Researcher: The target is a 2OG-Fe(II) oxygenase from Gammaproteobacteria: MQFVGDYQVDPTLCDDLIALHKACAKQGLVVRGRLGTDQGMVVDKKKKDSYDLGLITVPDALAEQHRLPEFYGALKDCIDQYAEKFPIIKQLGAYHIGESPIIQRYKRGGGYRWPHCERTGLDSTTRMLVWMMYLNDVSDGGGTHFVYQRHTFEARKGRLLVWPSDFTHTHHGVVSKTQEKFIITGWLNFAD

The starting design is an 85-residue minibinder: SSATLVSQDHLRLPQNTTMYFLKLRPDDEPPGDDSNTDIHVAPDNPRGFGGARNARKDGDILTFETDAGRFAVDLAANSVEFRRA

Predicted complex (target, then binder):
């Protein structure tokens, strides 16, 4: 895929991140995934049916215990590889993780099955790149289909994808009827 | 003063957290990627983060401790002072 970076991260980090989601669920920090509307944030299970942990809510001790700092290091390495492949990125404005990353769980039969992109209007204009890592293998569906690339990436534990946030990379999840799916996802935002 | 700062970078995270990614080489080791130590430091976390403790940033000076000793990194000068424990 021309503009989709596809990297392998140490899969033992995935186990820690799933454990982090479970520990935070016991503390009431996991919520139903929501979509933005003109009426505010709502749950719409037909479009997005996930259980979300926003990483900004995670206590520092739990984050350290579950190796979140090591994940950010691995993410940085993947982003650096992406920027080496597309050197113009180094000439753009400064970027950061400007919005909380989310660990998302989809139950069997759940998914974000409607085509979408990440930069959709004024509220999301700073989103330069999307990144997502699969935290578990899903052998029956579970991947991500990129509509205009005509390609489906399989859900492989530790596979981290990086892609442009705009409409050119419209995508949707592939539902698994038989397996649950965990991912960690976020953006890189222009900082100013 | 017995280390070299091979590379430095950072990534801002939400809630006023900045993570620094430092690659250090002890001065008593030959040059090479295998001799480098990666340290991840978040000075906004007083309990340490990624193996570094008591991390603090004052202007361009990043200070922290590991089991190996105490570090003072000058991010502007791209240099490090290290005092072995």
């Amino acid at each position: 895929m021309q503009f989709v970076g596809d990297y392998q991260v140490d899969p033992t980090l995935c186990d820690d991140l799933i454990a982090l989601h479970k520990a935070c669920a016991k503390q009431g920090l996991v919520v139903r995934g929501r979509l933005g509307t003109d009426q505010g944030m709502v749950v719409d299970k037909k479009k997005k049916d996930s259980y979300d942990l926003g990483l900004i809510t995670v206590p520092d001790a739990l984050a350290e215990q579950h190796r979140l700092p090591e994940f950010y290091g691995a993410l940085k390495d993947c982003i650096d590889q992406y920027a080496e492949k597309f050197p113009i990125i180094k000439q753009l404005g400064a970027y950061h993780i400007g919005e909380s990353p989310i660990i998302q769980r989809y139950k069997r039969g759940g998914g974000y099955r409607w085509p979408h992109c990440e930069r959709t209007g004024l509220d999301s204009t700073t989103r330069m790149l999307v990144w997502m890592m699969y935290l578990n293998d899903v052998s029956d569906g579970g991947g991500t289909h990129f509509v205009y690339q005509r390609h489906t990436f399989e859900a492989r534990k530790g596979r981290l994808l990086v892609w442009p946030s705009d409409f050119t990379h419209t995508h949707h999840g592939v539902v698994s009827k038989t397996q649950e799916k965990f991912i960690i996802t976020g953006w890189l935002n222009f900082a100013d | 003063s017995s280390a070299t700062l091979v590379s430095q970078d950072h990534l801002r995270l939400p809630q006023n957290t900045t993570m620094y990614f430092l690659k250090l080489r002890p001065d008593d080791e030959p040059p090479g990627d295998d001799s480098n130590t990666d340290i991840h430091v978040a000075p906004d976390n007083p309990r340490g983060f990624g193996g570094a403790r008591n991390a603090r940033k004052d202007g361009d000076i990043l200070t922290f401790e590991t089991d190996a000793g105490r570090f003072a990194v000058d991010l502007a000068a791209n240099s490090v002072e290290f005092r072995r424990a």

Where do they meet?

Modeller: Every structure and binding effect here is computed, not measured. The binder's first strand runs along a target loop, with a backbone hydrogen bond between binder Arg12 and target Ile97. On its second strand, Met19 and Phe21 cover a helical patch formed by target Pro69, Tyr72, Gly73 and Lys76.

Researcher: Take that as the working design. Leu13, on its first strand, rests against target Tyr72 and Ile97. Is the Leu13Phe mutant predicted to bind more strongly?

Modeller: No, it appears to bind more weakly, and no reliable pose emerges. The ring may be too bulky for that space.

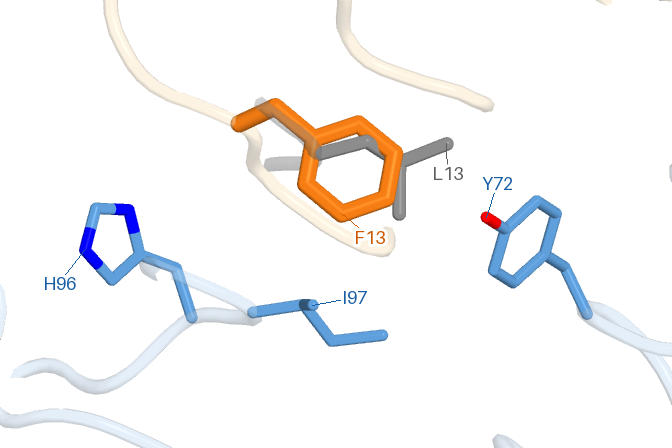
Leu13Phe is shown with the old side chain gray, the new one orange, and target Tyr72, His96 and Ile97 blue. These views use one predicted model apiece and draw its polar contacts as dashes; some don't hold up in repeat predictions, and the text doesn't count them.

Researcher: Binder loop residue Gln15 lies against target Ile56. Does Gln15Val raise, lower or preserve predicted binding?

Modeller: It lowers it, leaving the binder's placement uncertain. A short, branched side chain may reach Ile56 poorly or strain the loop.

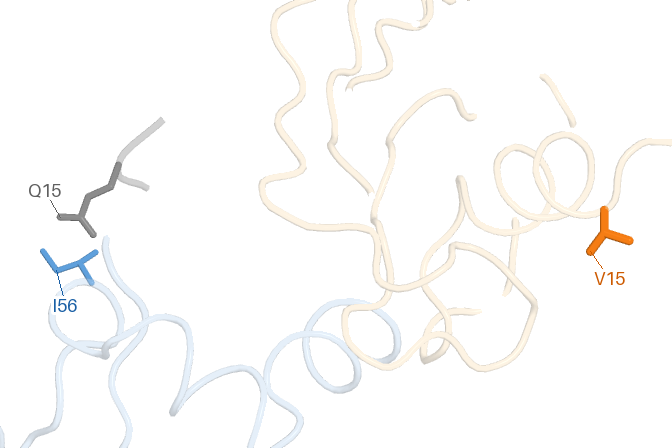
Gln15Val is shown beside target Ile56.

Researcher: His40, on the binder's third strand, grazes target Pro69, Glu70 and Gly73. Is modelled binding preserved, improved or reduced following His40Thr?

Modeller: Reduced. There is no dependable pose, and such faint contacts do not explain the loss.

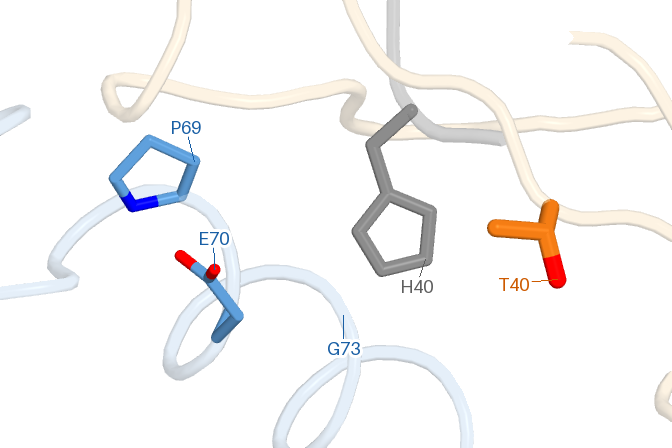
His40Thr is shown with target Pro69, Glu70 and Gly73.

Researcher: Arg47, on the binder's fourth strand, just reaches target Asp60. Should Arg47His be avoided?

Modeller: Yes, predicted binding drops, with no clear docking. Histidine is shorter and mostly neutral, so it may forfeit some attraction to Asp60.

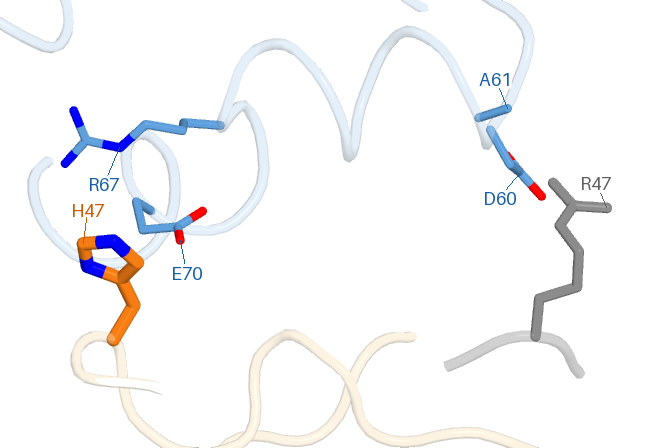
Arg47His is shown with target Asp60, Ala61, Arg67 and Glu70.

Researcher: Asp38, on the binder's third strand, has no consistent target contact. Would Asp38Tyr be considered an affinity-maturing change?

Modeller: Yes, it is predicted to mature affinity, and it joins the working design. Tyr38 has no consistent contact either, but binder Arg47 gains a salt bridge with target Asp60 and a hydrogen bond to the backbone of target Val58. The benefit may be indirect, perhaps from removing negative charge near an acidic surface.

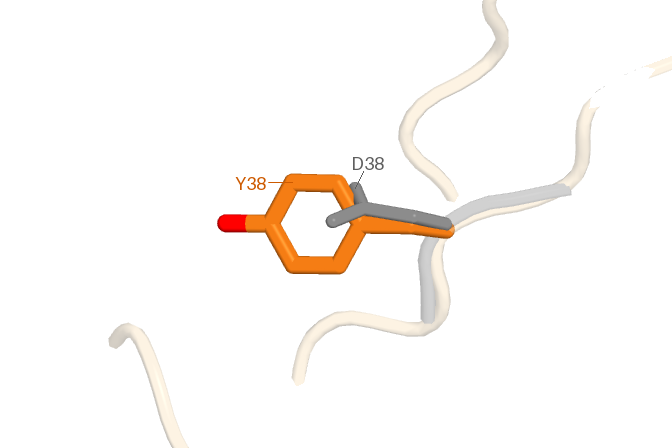
Asp38Tyr is shown with no target residue close enough to draw.

Researcher: Pro14, on the binder's first strand, nestles against target Ile56, Ile97 and Glu99, while binder His40 now meets target Pro69 and Glu70. Is binding preserved with Pro14Lys and His40Asp together?

Modeller: No, it is predicted to fall sharply, and the pose is unresolved. Losing proline's compact ring could hurt, as could an acid beside Glu70, but the pair cannot be separated.

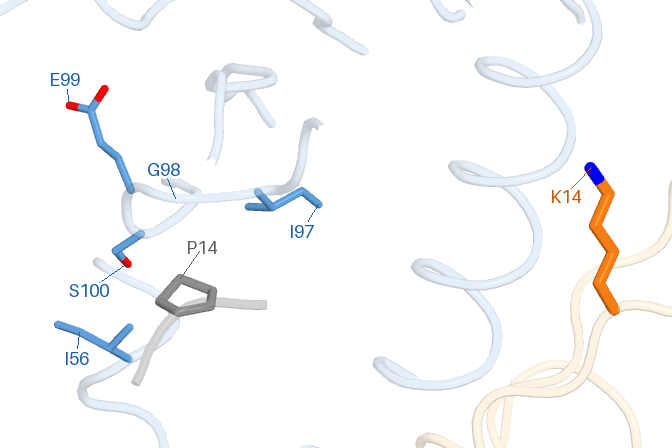
Pro14Lys is shown with target Ile56, Ile97 and Glu99.

Researcher: Binder Leu13 still sits against target Tyr72 and Ile97. Is the Leu13Lys mutant predicted to bind more strongly?

Modeller: No, it appears to bind far more weakly, with no trustworthy pose. Burying a charge against those hydrophobic side chains is probably costly.

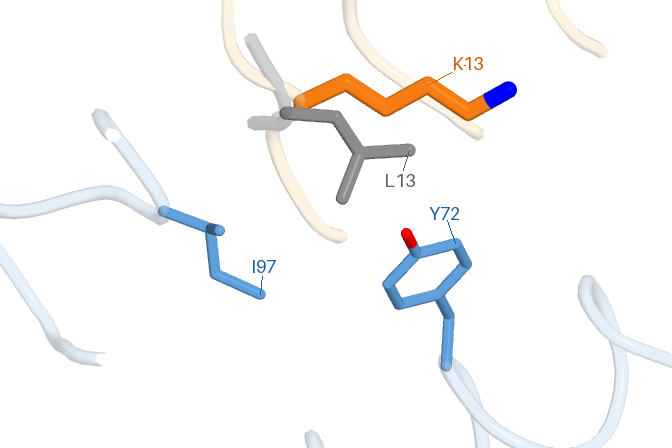
Leu13Lys is shown with target Tyr72 and Ile97.

Researcher: Binder Pro14 contacts target Ile56, Ile97 and Glu99, and binder Arg47 bonds to target Val58 and Asp60. Does Pro14Asn with Arg47Met raise, lower or preserve binding?

Modeller: It lowers predicted binding greatly, and the binder finds no definite position. The proline packing and the salt bridge are presumably both lost, and either could be responsible.

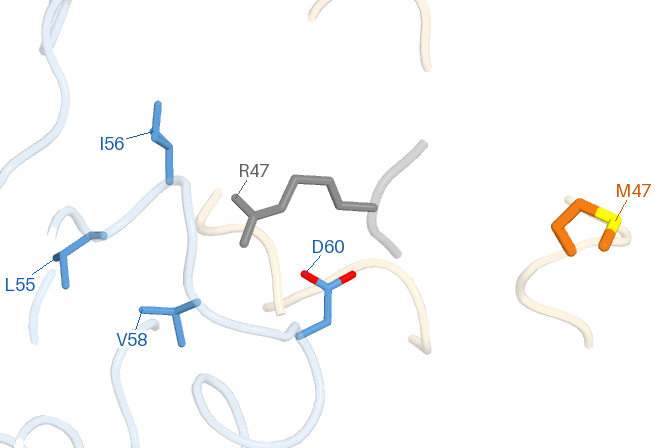
Arg47Met is shown with target Leu55, Ile56, Val58 and Asp60.

Researcher: Phe49, on the binder's fourth strand, leans on target Asp60 and Pro69. Is computed binding preserved, improved or reduced following Phe49His?

Modeller: Much reduced, without a credible pose. A smaller, more polar ring probably suits the nonpolar face of Pro69 less well.

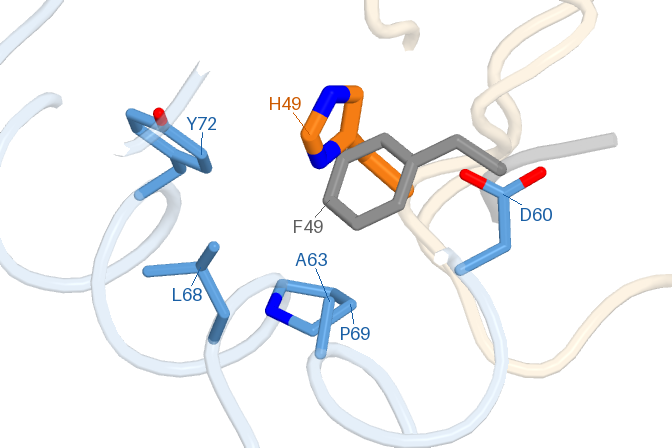
Phe49His is shown with target Asp60, Ala63, Leu68, Pro69 and Tyr72.

Researcher: Gly51, in a binder loop, brushes target Glu64. Should Gly51Ser be avoided?

Modeller: Yes, predicted binding drops steeply and the docking becomes uncertain. That slight contact explains little, though the loop may need glycine's backbone freedom or lack room for a side chain.

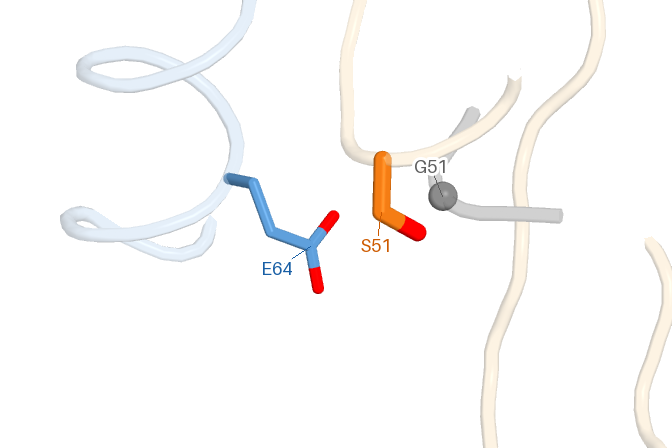
Gly51Ser is shown beside target Glu64.

Researcher: Asp9, on the binder's first strand, lies against target Lys76 and forms a salt bridge with it, though target Asp77 and Asp80 are close. Would Asp9Trp mature affinity?

Modeller: No, it severely erodes predicted affinity and gives no reliable pose. The salt bridge may outweigh repulsion from the nearby acids, and tryptophan may also crowd the site.

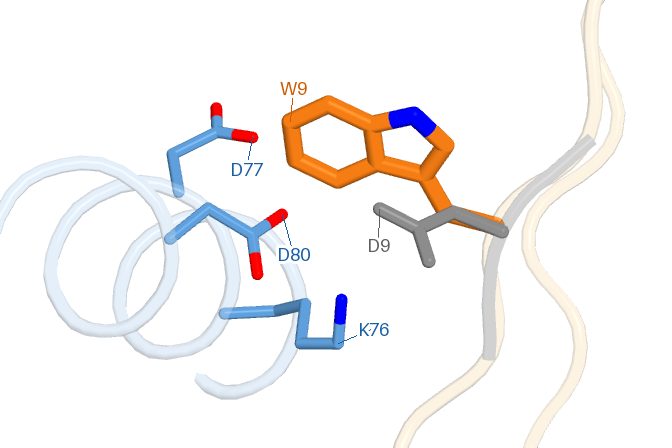
Asp9Trp is shown with target Lys76, Asp77 and Asp80.

Researcher: Binder Arg47 still holds target Asp60 and the backbone of target Val58. Is binding preserved in the Arg47Ile mutant?

Modeller: No, modelled binding is heavily reduced, with no settled placement. Isoleucine's side chain can make neither polar link, and presumably nothing else in this mutant compensates.

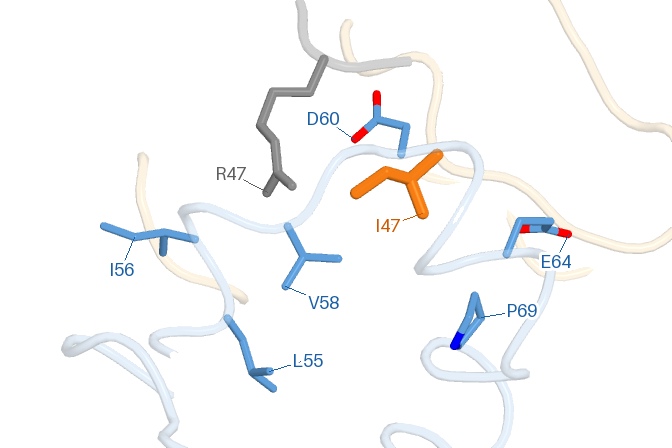
Arg47Ile is shown with target Ile56, Val58, Asp60 and Glu64.

Researcher: Leu13Val shortens the binder side chain that meets target Tyr72 and Ile97. Is that mutant predicted to bind more strongly?

Modeller: No, it appears far weaker and lacks a convincing pose. Taken with phenylalanine and lysine, this suggests the site needs leucine's reach and shape as well as its hydrophobicity.

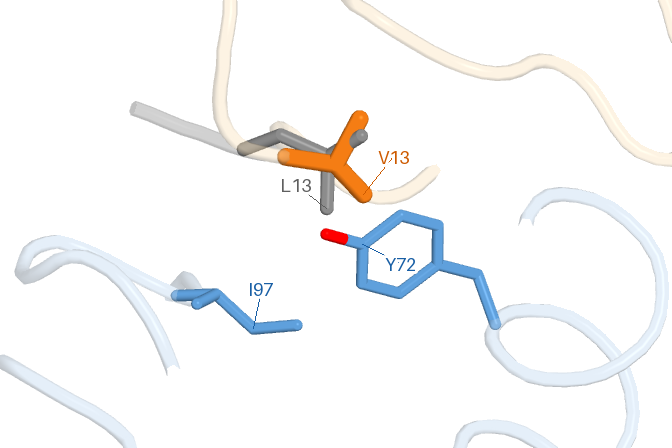
Leu13Val is shown with target Tyr72 and Ile97.

Researcher: On the binder's fourth strand, Asn45 has no lasting target contact, while Arg47 engages target Val58 and Asp60. Does Asn45Arg with Arg47Val raise, lower or preserve predicted binding?

Modeller: It raises it, and both mutations enter the working design. Val47 only skims Asp60, and Arg45 has no stable contact in this model. Binder Tyr38 takes over target Pro69 and Glu70 from binder His40, binder Pro14 gains target Gly98, and binder Leu11 loses target Lys76. Arg45 may replace the lost positive charge, which would fit the contrast with Arg47Ile, but neither mutation is tested alone.

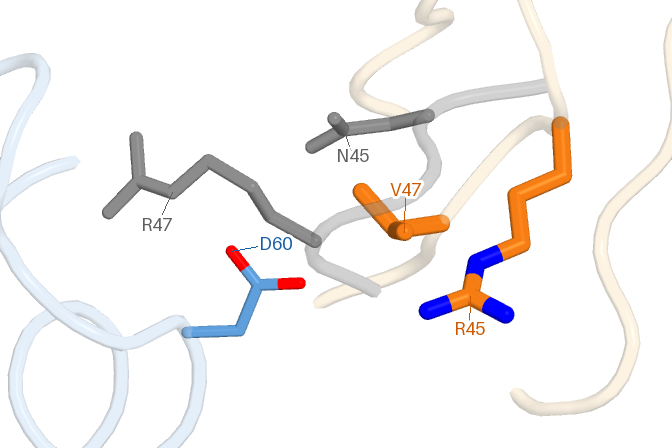
Arg47Val and Asn45Arg are shown with target Asp60.

Researcher: Neither binder loop residue Glu29 nor binder His40 now touches the target consistently. Is binding preserved, improved or reduced following Glu29Gln with His40Lys?

Modeller: Greatly reduced, in the prediction. Gln29 makes no regular contact, while Lys40 settles against target Glu70. Binder Tyr38 loses target Pro69 and Glu70, and binder Leu11 replaces binder Asp9 in packing against target Lys76. Lysine may displace the tyrosine despite its suitable charge, though Glu29Gln could contribute.

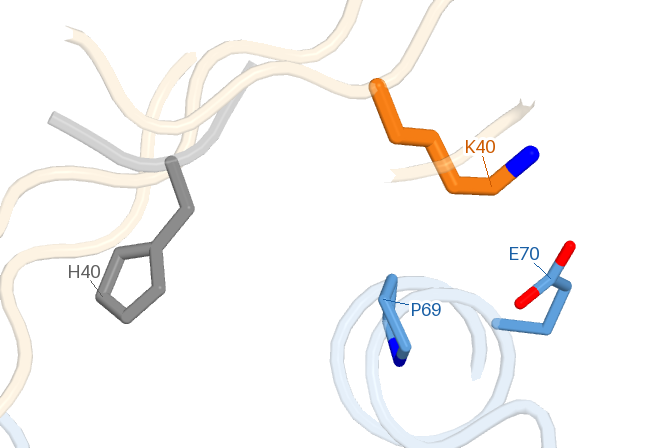
His40Lys is shown with target Pro69 and Glu70.

Researcher: Ser35 and Pro46, on the binder's third and fourth strands, both lack persistent target contacts. Should Ser35Leu with Pro46Val be avoided?

Modeller: No, the pair boosts predicted binding and is carried forward. Neither new residue engages the target steadily. Binder Met19 gains packing against target Tyr72, and binder Tyr38 against target Gly73. Binder Asp9, Leu11 and Pro14 lose packing against target Lys76, Tyr72 and Gly98, respectively. The pair may make the strands more regular, but the contacts offer no clear explanation.

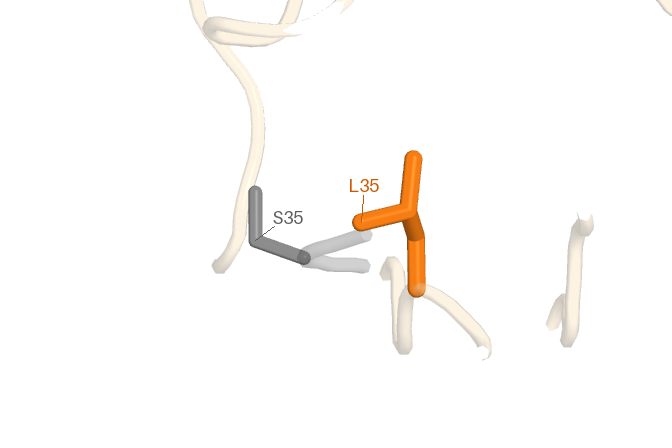
Ser35Leu is shown with no target residue near enough to draw.

Researcher: Binder Pro14 remains against target Ile56, Ile97 and Glu99. Would Pro14Glu count as affinity maturation?

Modeller: No, computed affinity erodes badly, and no dependable pose remains. Glu99 may repel the new acid, but mutants carrying lysine or asparagine here also fare poorly, so losing proline's shape is a plausible common cause.

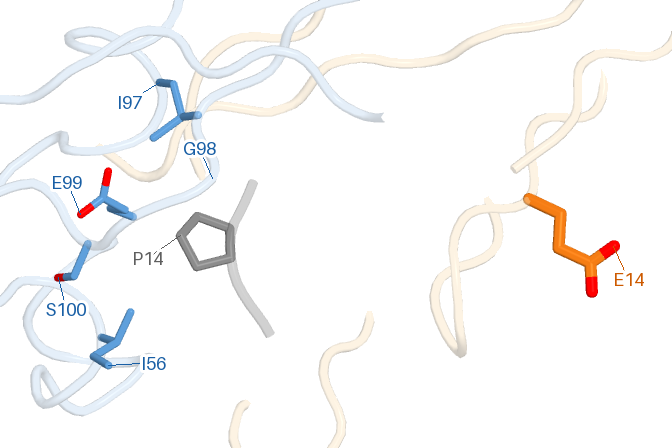
Pro14Glu is shown with target Ile56, Ile97 and Glu99.

Researcher: Binder Phe49 now rests against target Glu64. Is binding preserved in the Phe49Met mutant?

Modeller: Preserved and improved, by prediction, so the working design takes it. Met49 makes a backbone hydrogen bond to Glu64, and binder Arg12 gains a salt bridge with target Asp192. Methionine is flexible and, unlike histidine, nonpolar, which may let the strand settle more comfortably.

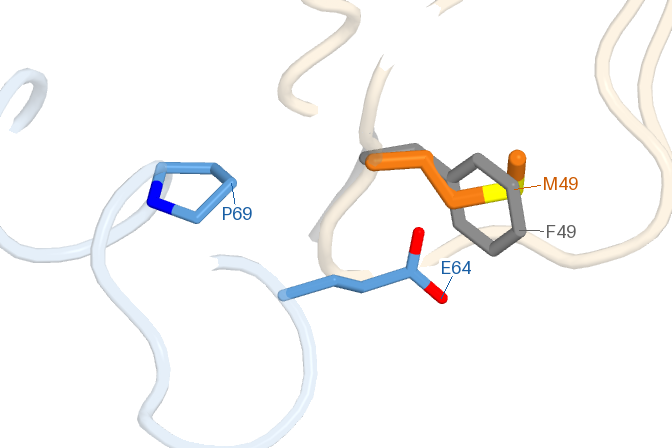
Phe49Met is shown with target Glu64 and Pro69.

Researcher: Which design comes out best overall?

Modeller: The one carrying Ser35Leu, Asp38Tyr, Asn45Arg, Pro46Val, Arg47Val and Phe49Met: SSATLVSQDHLRLPQNTTMYFLKLRPDDEPPGDDLNTYIHVAPDRVVGMGGARNARKDGDILTFETDAGRFAVDLAANSVEFRRA

It is predicted to bind far better than the starting design, and its interface is modelled with confidence. Here binder Arg45 forms a salt bridge with target Asp60, the former partner of binder Arg47.

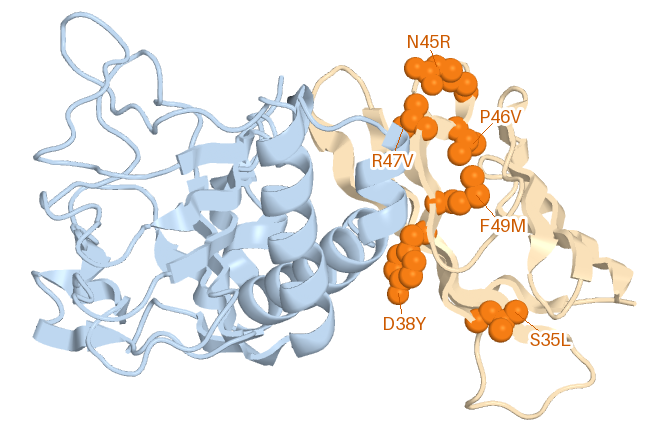
The whole final complex is shown with the target pale blue, the binder pale orange, and side chains that differ from the start as orange spheres.

Researcher: What does this target want from a binder?

Modeller: The predictions favor a closely fitted first strand, with leucine at 13 against target Tyr72 and Ile97, and proline at 14 against target Ile56, Ile97 and Glu99, followed by glutamine at 15. Binder Leu11, Met19 and Phe21 add hydrophobic packing, and binder Arg12 pairs with the target backbone, although no mutant tests those four.

Around that core, they favor an acid at binder position 9 for target Lys76, an arginine within reach of target Asp60, tyrosine at 38 over target Pro69, Glu70 and Gly73, and flexible, nonpolar methionine at 49. Binder Leu35 and Val46 are favored as a pair, apparently indirectly.

They disfavor resizing or charging binder Leu13, polar replacements for Pro14, tryptophan at 9, histidine at 49, serine at 51, and removing Arg47 without supplying a positive charge nearby. Every mutant altering binder His40 also fares worse, though only threonine is tested alone.